A tyrosine at the start of a helix marked the binding site on the target, a response regulatory domain-containing protein. Two acidic loop residues preceded it and two aliphatic residues followed, so a binder met charged and nonpolar surfaces side by side. All structures and outcomes here were computed, and none was measured.

Target sequence: MTEAALQDCRILIAEDEYLIATDLAEALTQDNAVILGPVPRVADALSLIESGTRIDLAVLDVNLCGDMAFPVADALAAQRIPFAFATGYDGWAIPARFANVPRLVKPFRPDRLRSALKSLLPPSR

Starting minibinder, 65 residues: QNFGANFSREEILKSAERMAERYSDRIIKGYRREVLGEGDEDDEEAEENLLLYRLYLRYLRILRQ

Predicted complex (target, then binder):
């Protein structure tokens, strides 16, 4: 069954844990989203954001191969692209400037993931 | 579509091993529920444990390659 809310939505995934990244990408593809990435590193994510490609949403792990993803988050915010943080049990502190950014606890349940991402889209969806 | 295009094989295996170690207790709980039929009711943690167990099976499949 097709989920219309995320259909054709272009979603950047920045996640360095391959199995989690691919599981997330596969789940969103079942909702007919277009996946950008997944990419494991801050530099790869920044390259996509700076390329001019349309990005509608993003999911960011806080730690990308040992580097904090906050520069990626800042770049997304500057372009007004809504996003969520993926958090693990690591307990990384998220700066106060991102207090309003949703946090998804890994591993992701499909229904919880879908609901969180839909909440980031404009209300008339 | 190749969702692994930005990952080297070494990165795939290292991250999967790290995940398996981090979630080992929950992976075991997922195995016990899925294979042995243990557990009483669906809850969020039980569903997450099943997911982690299934990801672990993917890791084992990758090791076979």
């Amino acid at each position: 069954m097709t989920e219309a809310a995320l259909q054709d939505c272009r979603i950047l995934i920045a996640e360095d844990e391959y199995l989690i990244a691919t599981d997330l990408a596969e789940a969103l593809t079942q909702d007919n989203a277009v996946i950008l990435g997944p990419v494991p590193r801050v530099a790869d994510a920044l390259s996509l954001i700076e390329s001019g490609t349309r990005i509608d949403l993003a999911v960011l792990d806080v730690n990308l191969c040992g580097d904090m993803a906050f520069p990626v988050a800042d770049a997304l915010a500057a372009q007004r692209i809504p996003f969520a943080f993926a958090t693990g049990y690591d307990g990384w502190a998220i700066p106060a400037r991102f207090a309003n950014v949703p946090r998804l606890v890994k591993p992701f349940r499909p229904d919880r993931l879908r609901s969180a991402l839909k909440s980031l889209l404009p209300p008339s969806r | 579509q190749n969702f692994g295009a930005n990952f080297s094989r070494e990165e795939i295996l290292k991250s999967a091993e790290r995940m398996a170690e981090r979630y080992s207790d929950r992976i075991i709980k997922g195995y016990r529920r899925e294979v042995l039929g243990e557990g009483d009711e669906d809850d969020e943690e039980a569903e997450e444990n099943l997911l982690l167990y299934r990801l672990y099976l993917r890791y084992l499949r990758i090791l076979r390659q």

That tyrosine was the target's Tyr18. The binder surrounded it with an N-terminal loop and two helices, the loop reaching across to the target's Pro38 and the second helix extending to the target's Pro107. Each variant was made from the incumbent, the best design up to that point, and compared with it. All mutations were in the binder.

Carrying I62W, the modelled complex appeared less stable than the incumbent. Ile62, near the end of the binder's second helix, had rested against the target's Tyr18, whereas tryptophan only grazed it. Binder Ser15, Arg18 and Arg58 gained polar contacts, but Ala16 lost the target's Leu19 and Glu47 its salt bridge to the target's Arg109. The indole was probably too bulky to sit where isoleucine had.

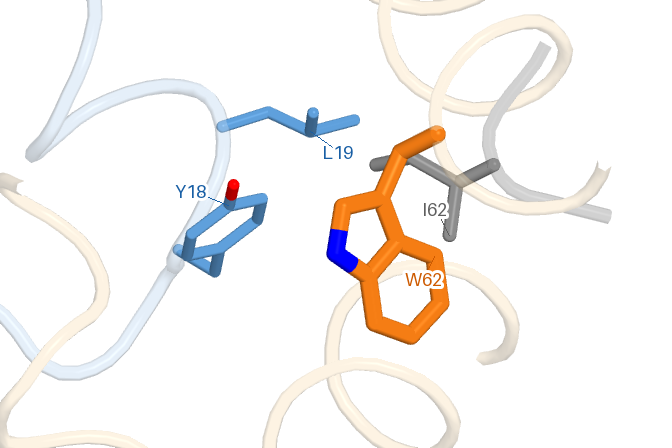
I62W beside target Tyr18 and Leu19, with the old side chain gray, the new one orange and target residues blue. Each close-up shows one of several predicted models, with close polar atoms joined by dashes; the description keeps to bonds found in a majority of the models.

N6S was predicted to be a wash, and asparagine stayed. In the binder's loop, serine gave up the hydrogen bond to the backbone of target Pro38, while keeping the contact with target Val39 and a backbone hydrogen bond to target Arg41. The lost bond apparently contributed little.

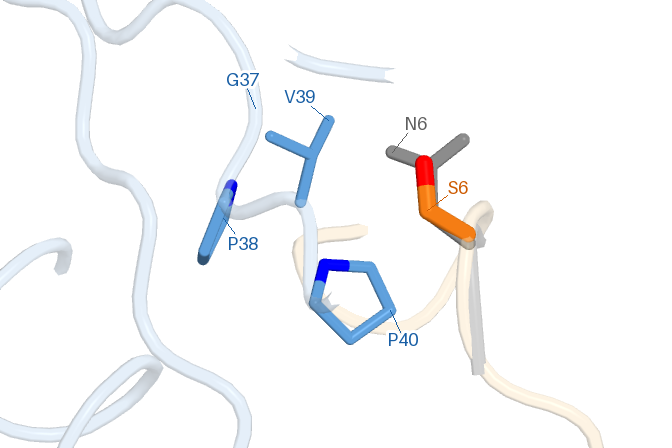
N6S with target Gly37, Pro38, Val39 and Pro40.

The I12L variant was expected to bind far more weakly than the incumbent. Ile12, in the binder's first helix, had leaned on the target's Tyr18, and with leucine the binder could not be placed reliably. The two side chains differ only in branching, and the contacts did not explain so large an effect.

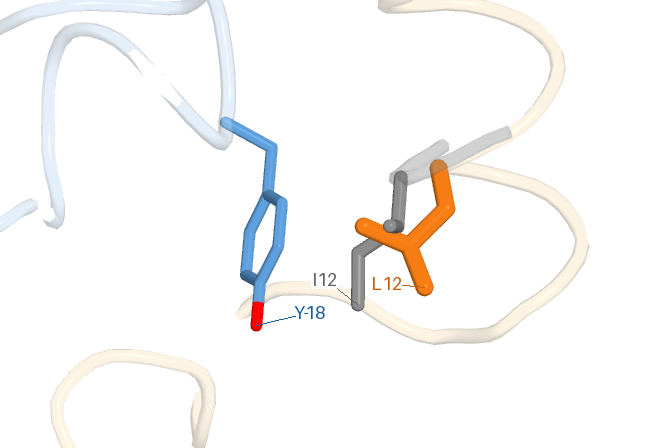
I12L next to target Tyr18.

In the I12Y variant, the predicted association with the target was much weaker than in the incumbent. An aromatic ring replaced the compact side chain facing the target's Tyr18. Crowding was a possible cause, though no dependable structure emerged to show it.

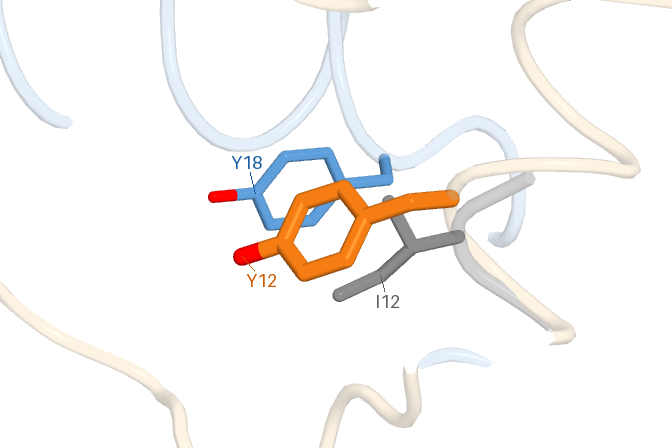
I12Y and target Tyr18, with the variant laid onto the earlier design's pose.

What R22W did to computed binding was reduce it sharply. Arg22, in the binder's first helix, had formed a salt bridge with the target's Glu17, which a neutral indole could not replace. The variant's position on the target was uncertain, but losing the positive charge beside an acidic loop was a plausible reason for the drop.

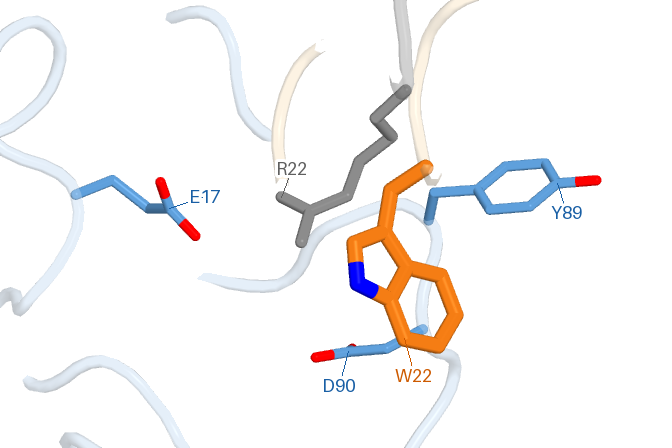
R22W with target Glu17, Tyr89 and Asp90.

With F7E, predicted binding deteriorated severely. The binder's loop residue Phe7 had nestled among the target's Asp16, Tyr18, Pro38 and Pro40, and the variant yielded no trustworthy arrangement. Glutamate presumably sacrificed that ring packing while bringing a negative charge toward the aspartate.

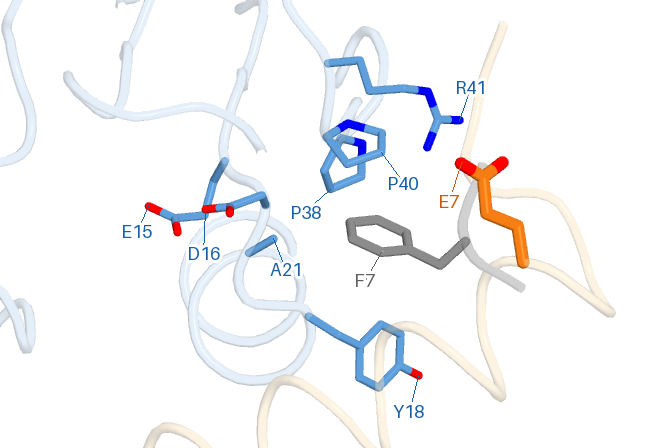
F7E laid onto the earlier design's pose, among target Asp16, Tyr18, Pro38 and Pro40.

With F3I in place, the computed complex looked less stable than the incumbent. The binder's Phe3 had spanned Thr22, Ala25 and Glu26 on the target's helix, Ile35 on its strand and Pro38 in its loop. Isoleucine kept all of these except Ile35, suggesting a poorer fit to a patch that suited a broad, flat ring.

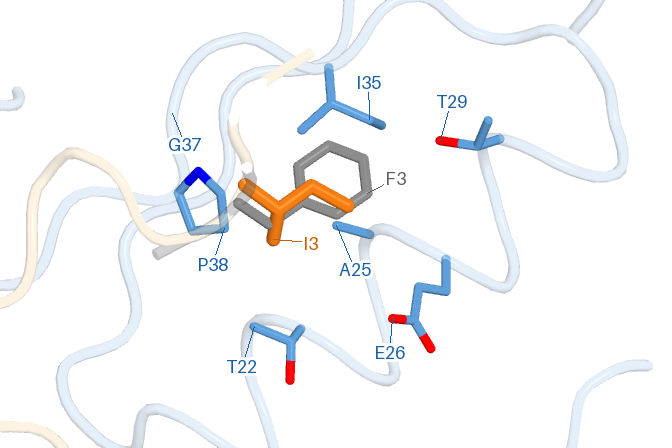
F3I with target Thr22, Ala25, Glu26, Ile35 and Pro38.

R26V was predicted to be a major impairment. Arg26, in the binder's first helix, had only brushed the target's Pro107, yet the variant could not be positioned with any certainty. So slight a contact did not account for the result, although valine's low helix propensity may have contributed.

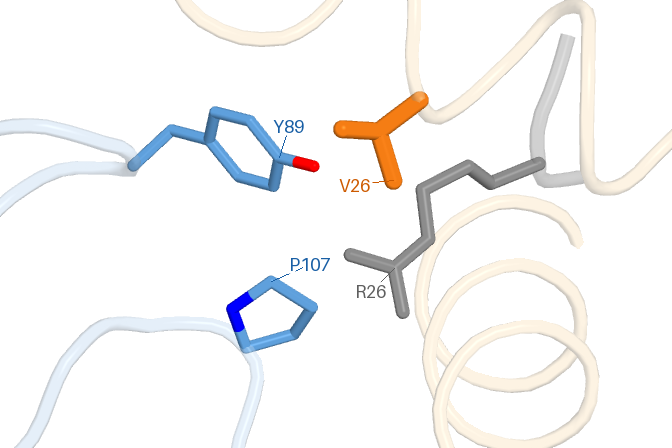
R26V near target Tyr89 and Pro107.

The variant combining S15H, E44Q and R58N was expected to hold the target far more weakly than the incumbent. Binder Ser15 had hydrogen-bonded to the backbone of target Tyr18. Binder Glu44 had paired with target Arg109 and Arg112, and binder Arg58 with target Glu26. All these links were put at risk together, and without a reliable structure no single mutation could be blamed.

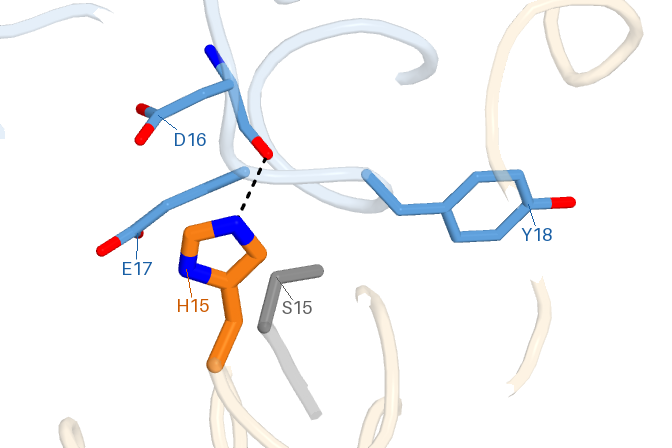
S15H beside target Asp16, Glu17 and Tyr18.

In the variant with F7W, R22W and E44Y, modelled binding was much weaker than in the incumbent. The binder's Trp7 kept the old packing, added target Ala21 and hydrogen-bonded to the backbone of target Asp16. However, binder Trp22 lay against target Tyr89 instead of pairing with Glu17, and the salt bridges from binder positions 18 and 44 disappeared. Extra aromatic contact apparently did not repay the lost charge pairs, and R22W had already fared very poorly alone.

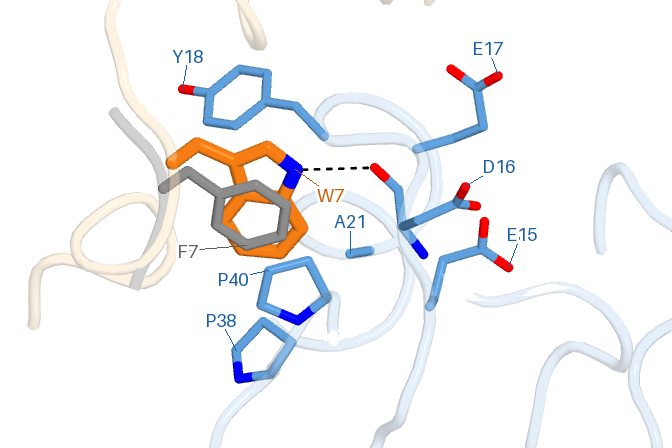
F7W among target Asp16, Tyr18, Ala21, Pro38 and Pro40.

The predicted effect of G4Y was to reduce binding greatly. The binder's Gly4 had made only glancing contact with the target's Tyr18, and the variant found no well-defined placement. Glycine may have allowed the loop a conformation, or a close approach, that tyrosine could not match.

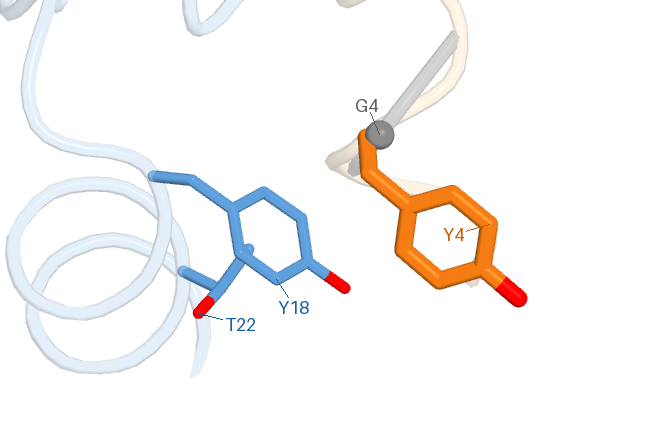
G4Y near target Tyr18 and Thr22.

With A16S, predicted binding improved, and this variant became the incumbent. Serine in the binder's first helix sat against the target's Leu19 just as alanine had. It stayed small and showed no new hydrogen bond to the target, so the contacts left the gain unexplained.

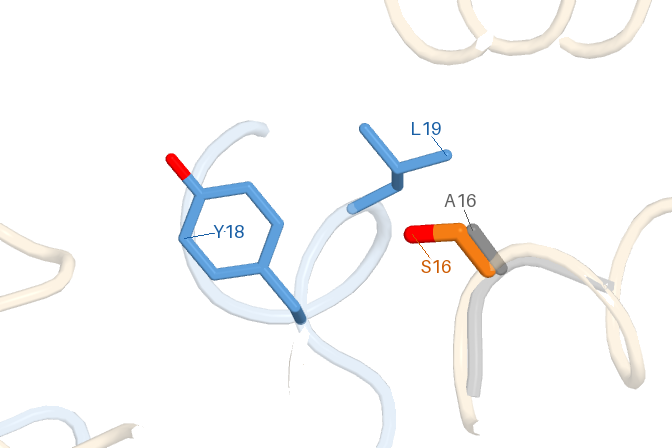
A16S beside target Tyr18 and Leu19.

Carrying E48I, the modelled complex appeared more stable than the incumbent, and the mutation was kept alongside A16S. Glu48, in the binder's second helix, had lain against the target's Pro107 and Arg109 without forming a salt bridge. Isoleucine touched only the proline, while binder Tyr23 and Arg26 also closed onto that ring and binder Leu55 met target Leu19. A nonpolar side chain probably suited the proline better than a carboxylate did.

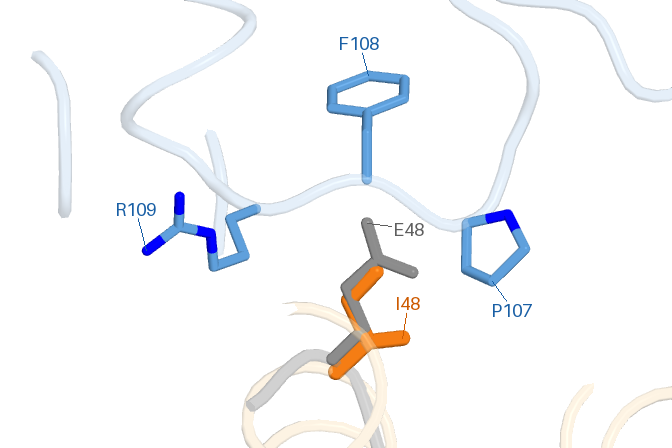
E48I with target Pro107, Phe108 and Arg109.

F3H, M19Y and E44W together amounted to a large predicted impairment. The binder's Phe3 became more polar, its Met19 gave way to a rigid ring where it had fitted against target Leu19 and Ile20, and its Glu44 lost the charge that paired with target Arg109 and Arg112. The resulting structure was too uncertain to separate these effects.

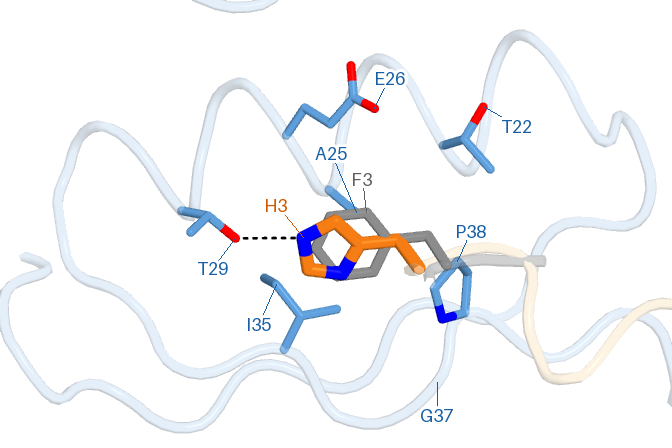
F3H with target Thr22, Ala25, Glu26, Ile35 and Pro38.

The I12Q variant was expected to bind about as tightly as the incumbent, and it was not adopted. Glutamine lay against the target's Tyr18 as isoleucine had, so binder position 12 did not seem to need a strictly hydrophobic residue. Its flexible chain may have fitted where leucine and tyrosine did not, although those were tried before A16S and E48I were present.

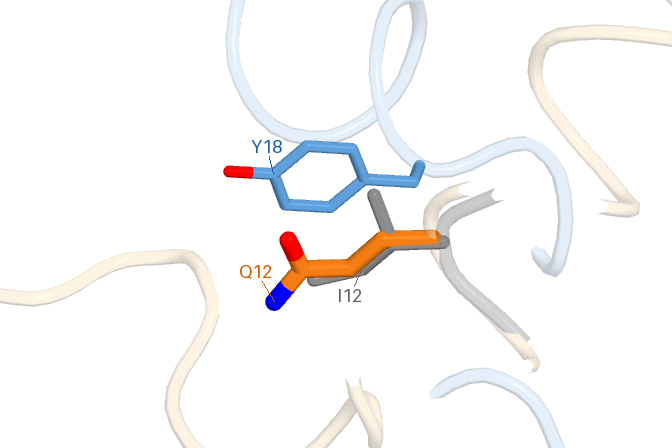
I12Q next to target Tyr18.

In the variant with F7V, Y23M and I48W, the computed association was far weaker than in the incumbent. Valine removed the binder's ring between target Tyr18 and Pro38, while the other mutations altered side chains resting on target Pro107. No credible binding geometry emerged, so a gap at the first patch and crowding at the second both remained possible.

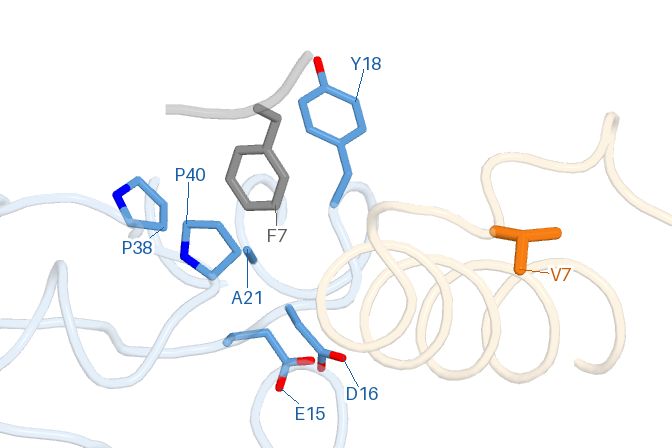
F7V laid onto the earlier design's pose, among target Asp16, Tyr18, Pro38 and Pro40.

What I12Q, L51W and I62L together did to predicted binding was improve it, and all three entered the incumbent. Leu51, in the binder's second helix, had scarcely reached the target. Tryptophan there lay against the target's Ile20, Phe108, Arg109 and Pro110 and hydrogen-bonded to its Asp23. Binder Gln12 and Leu62 both maintained contact with target Tyr18.

Nearby, binder Leu55 shifted from target Leu19 to Ile20, binder Arg58 gained a salt bridge to target Asp23, and binder Glu44 lost one to target Arg112. An indole, with its broad face and NH donor, seemed well matched to a largely nonpolar patch edged by aspartate. L51W was not tested alone, however, so the gain belonged to the combination.

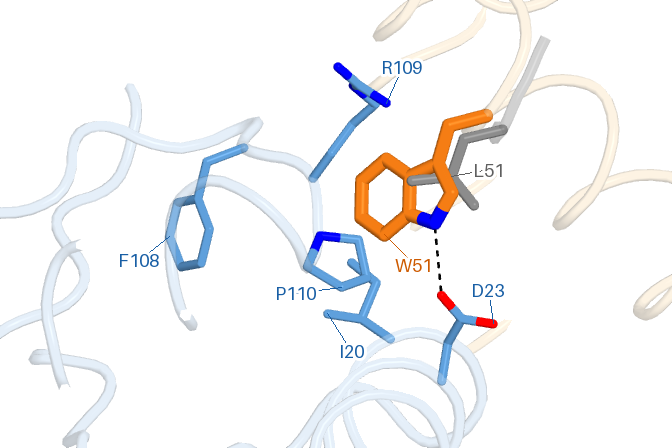
L51W among target Ile20, Asp23, Phe108, Arg109 and Pro110.

With N6L, Y23V and W51E, modelled binding deteriorated greatly. The binder's Glu51 lost the indole's packing and put a negative charge close to the target's Asp23. Binder Val23 touched target Tyr89 instead of Pro107, binder Arg26 also left that proline, and binder Leu6 lacked the hydrogen bond to target Pro38. Repulsion and lost packing probably both contributed, in unknown shares.

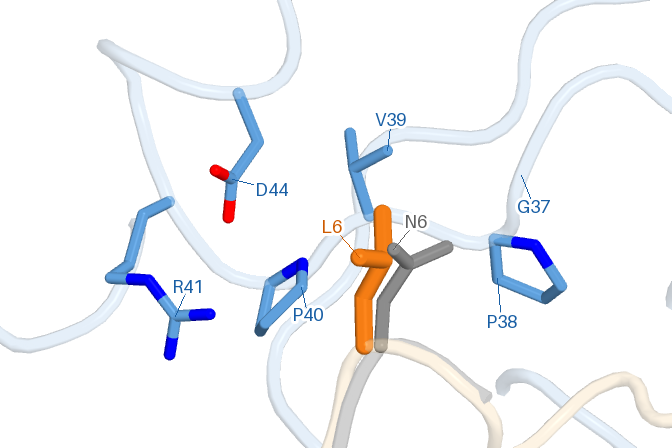
N6L with target Pro38, Val39, Pro40 and Arg41.

Carrying F3L, the predicted complex appeared about as stable as the incumbent, which kept its phenylalanine. Leucine retained the target's Ala25, Glu26 and Pro38 but lost Thr22 and Ile35. Since isoleucine had also lost Ile35 and fared worse, that contact alone could not explain the earlier result. Side-chain shape or the intervening mutations may have made the difference.

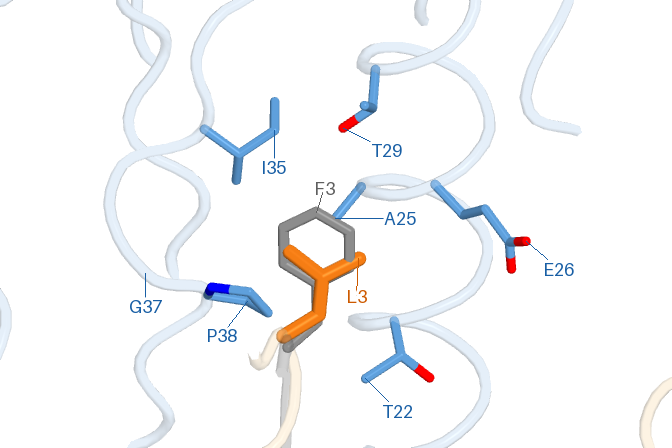
F3L with target Thr22, Ala25, Glu26, Ile35 and Pro38.

The best design overall carried I12Q, A16S, E48I, L51W and I62L. It was predicted to bind far better than the starting design, and its interface was modelled with confidence.

Final sequence: QNFGANFSREEQLKSSERMAERYSDRIIKGYRREVLGEGDEDDEEAEINLWLYRLYLRYLRLLRQ

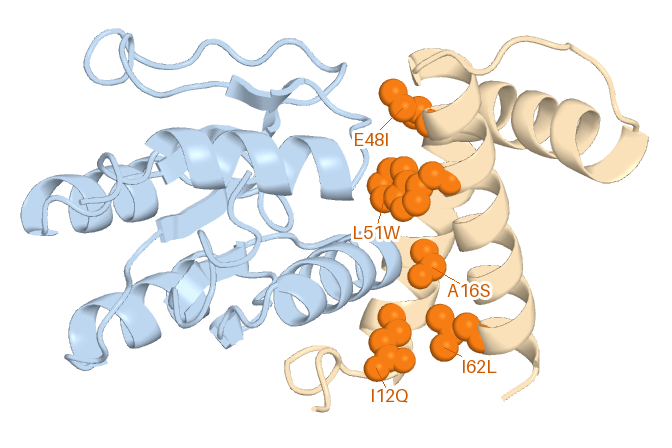
The whole final complex, with the target pale blue, the binder pale orange and side chains that differ from the start as orange spheres.

Taken together, the predictions favored a binder that covered the target's nonpolar patches and met its acidic residues with positive charge. In the binder's loop, that meant phenylalanine at position 7 between target Tyr18, Pro38 and Pro40, glycine at 4, and phenylalanine or leucine at 3. In the first helix, it meant serines at 15 and 16, glutamine or isoleucine at 12 against target Tyr18, and methionine at 19 over target Leu19 and Ile20. Binder arginines at 18, 22 and 58 answered the target's Asp16, Glu17, Asp23 and Glu26.

In the second helix, the favored design placed isoleucine at 48 on target Pro107, supported by binder Tyr23 and Arg26. It also had tryptophan at 51 between target Ile20 and Pro110, and a medium-sized aliphatic residue at 62. Several of these preferences rested on contacts or combined mutations alone. The predictions argued against large aromatics at binder positions 4, 12, 22 and 62, against isoleucine at 3, leucine at 12 and valine at 26, and against replacing a well-packed ring with a carboxylate beside the target's Asp16 or Asp23.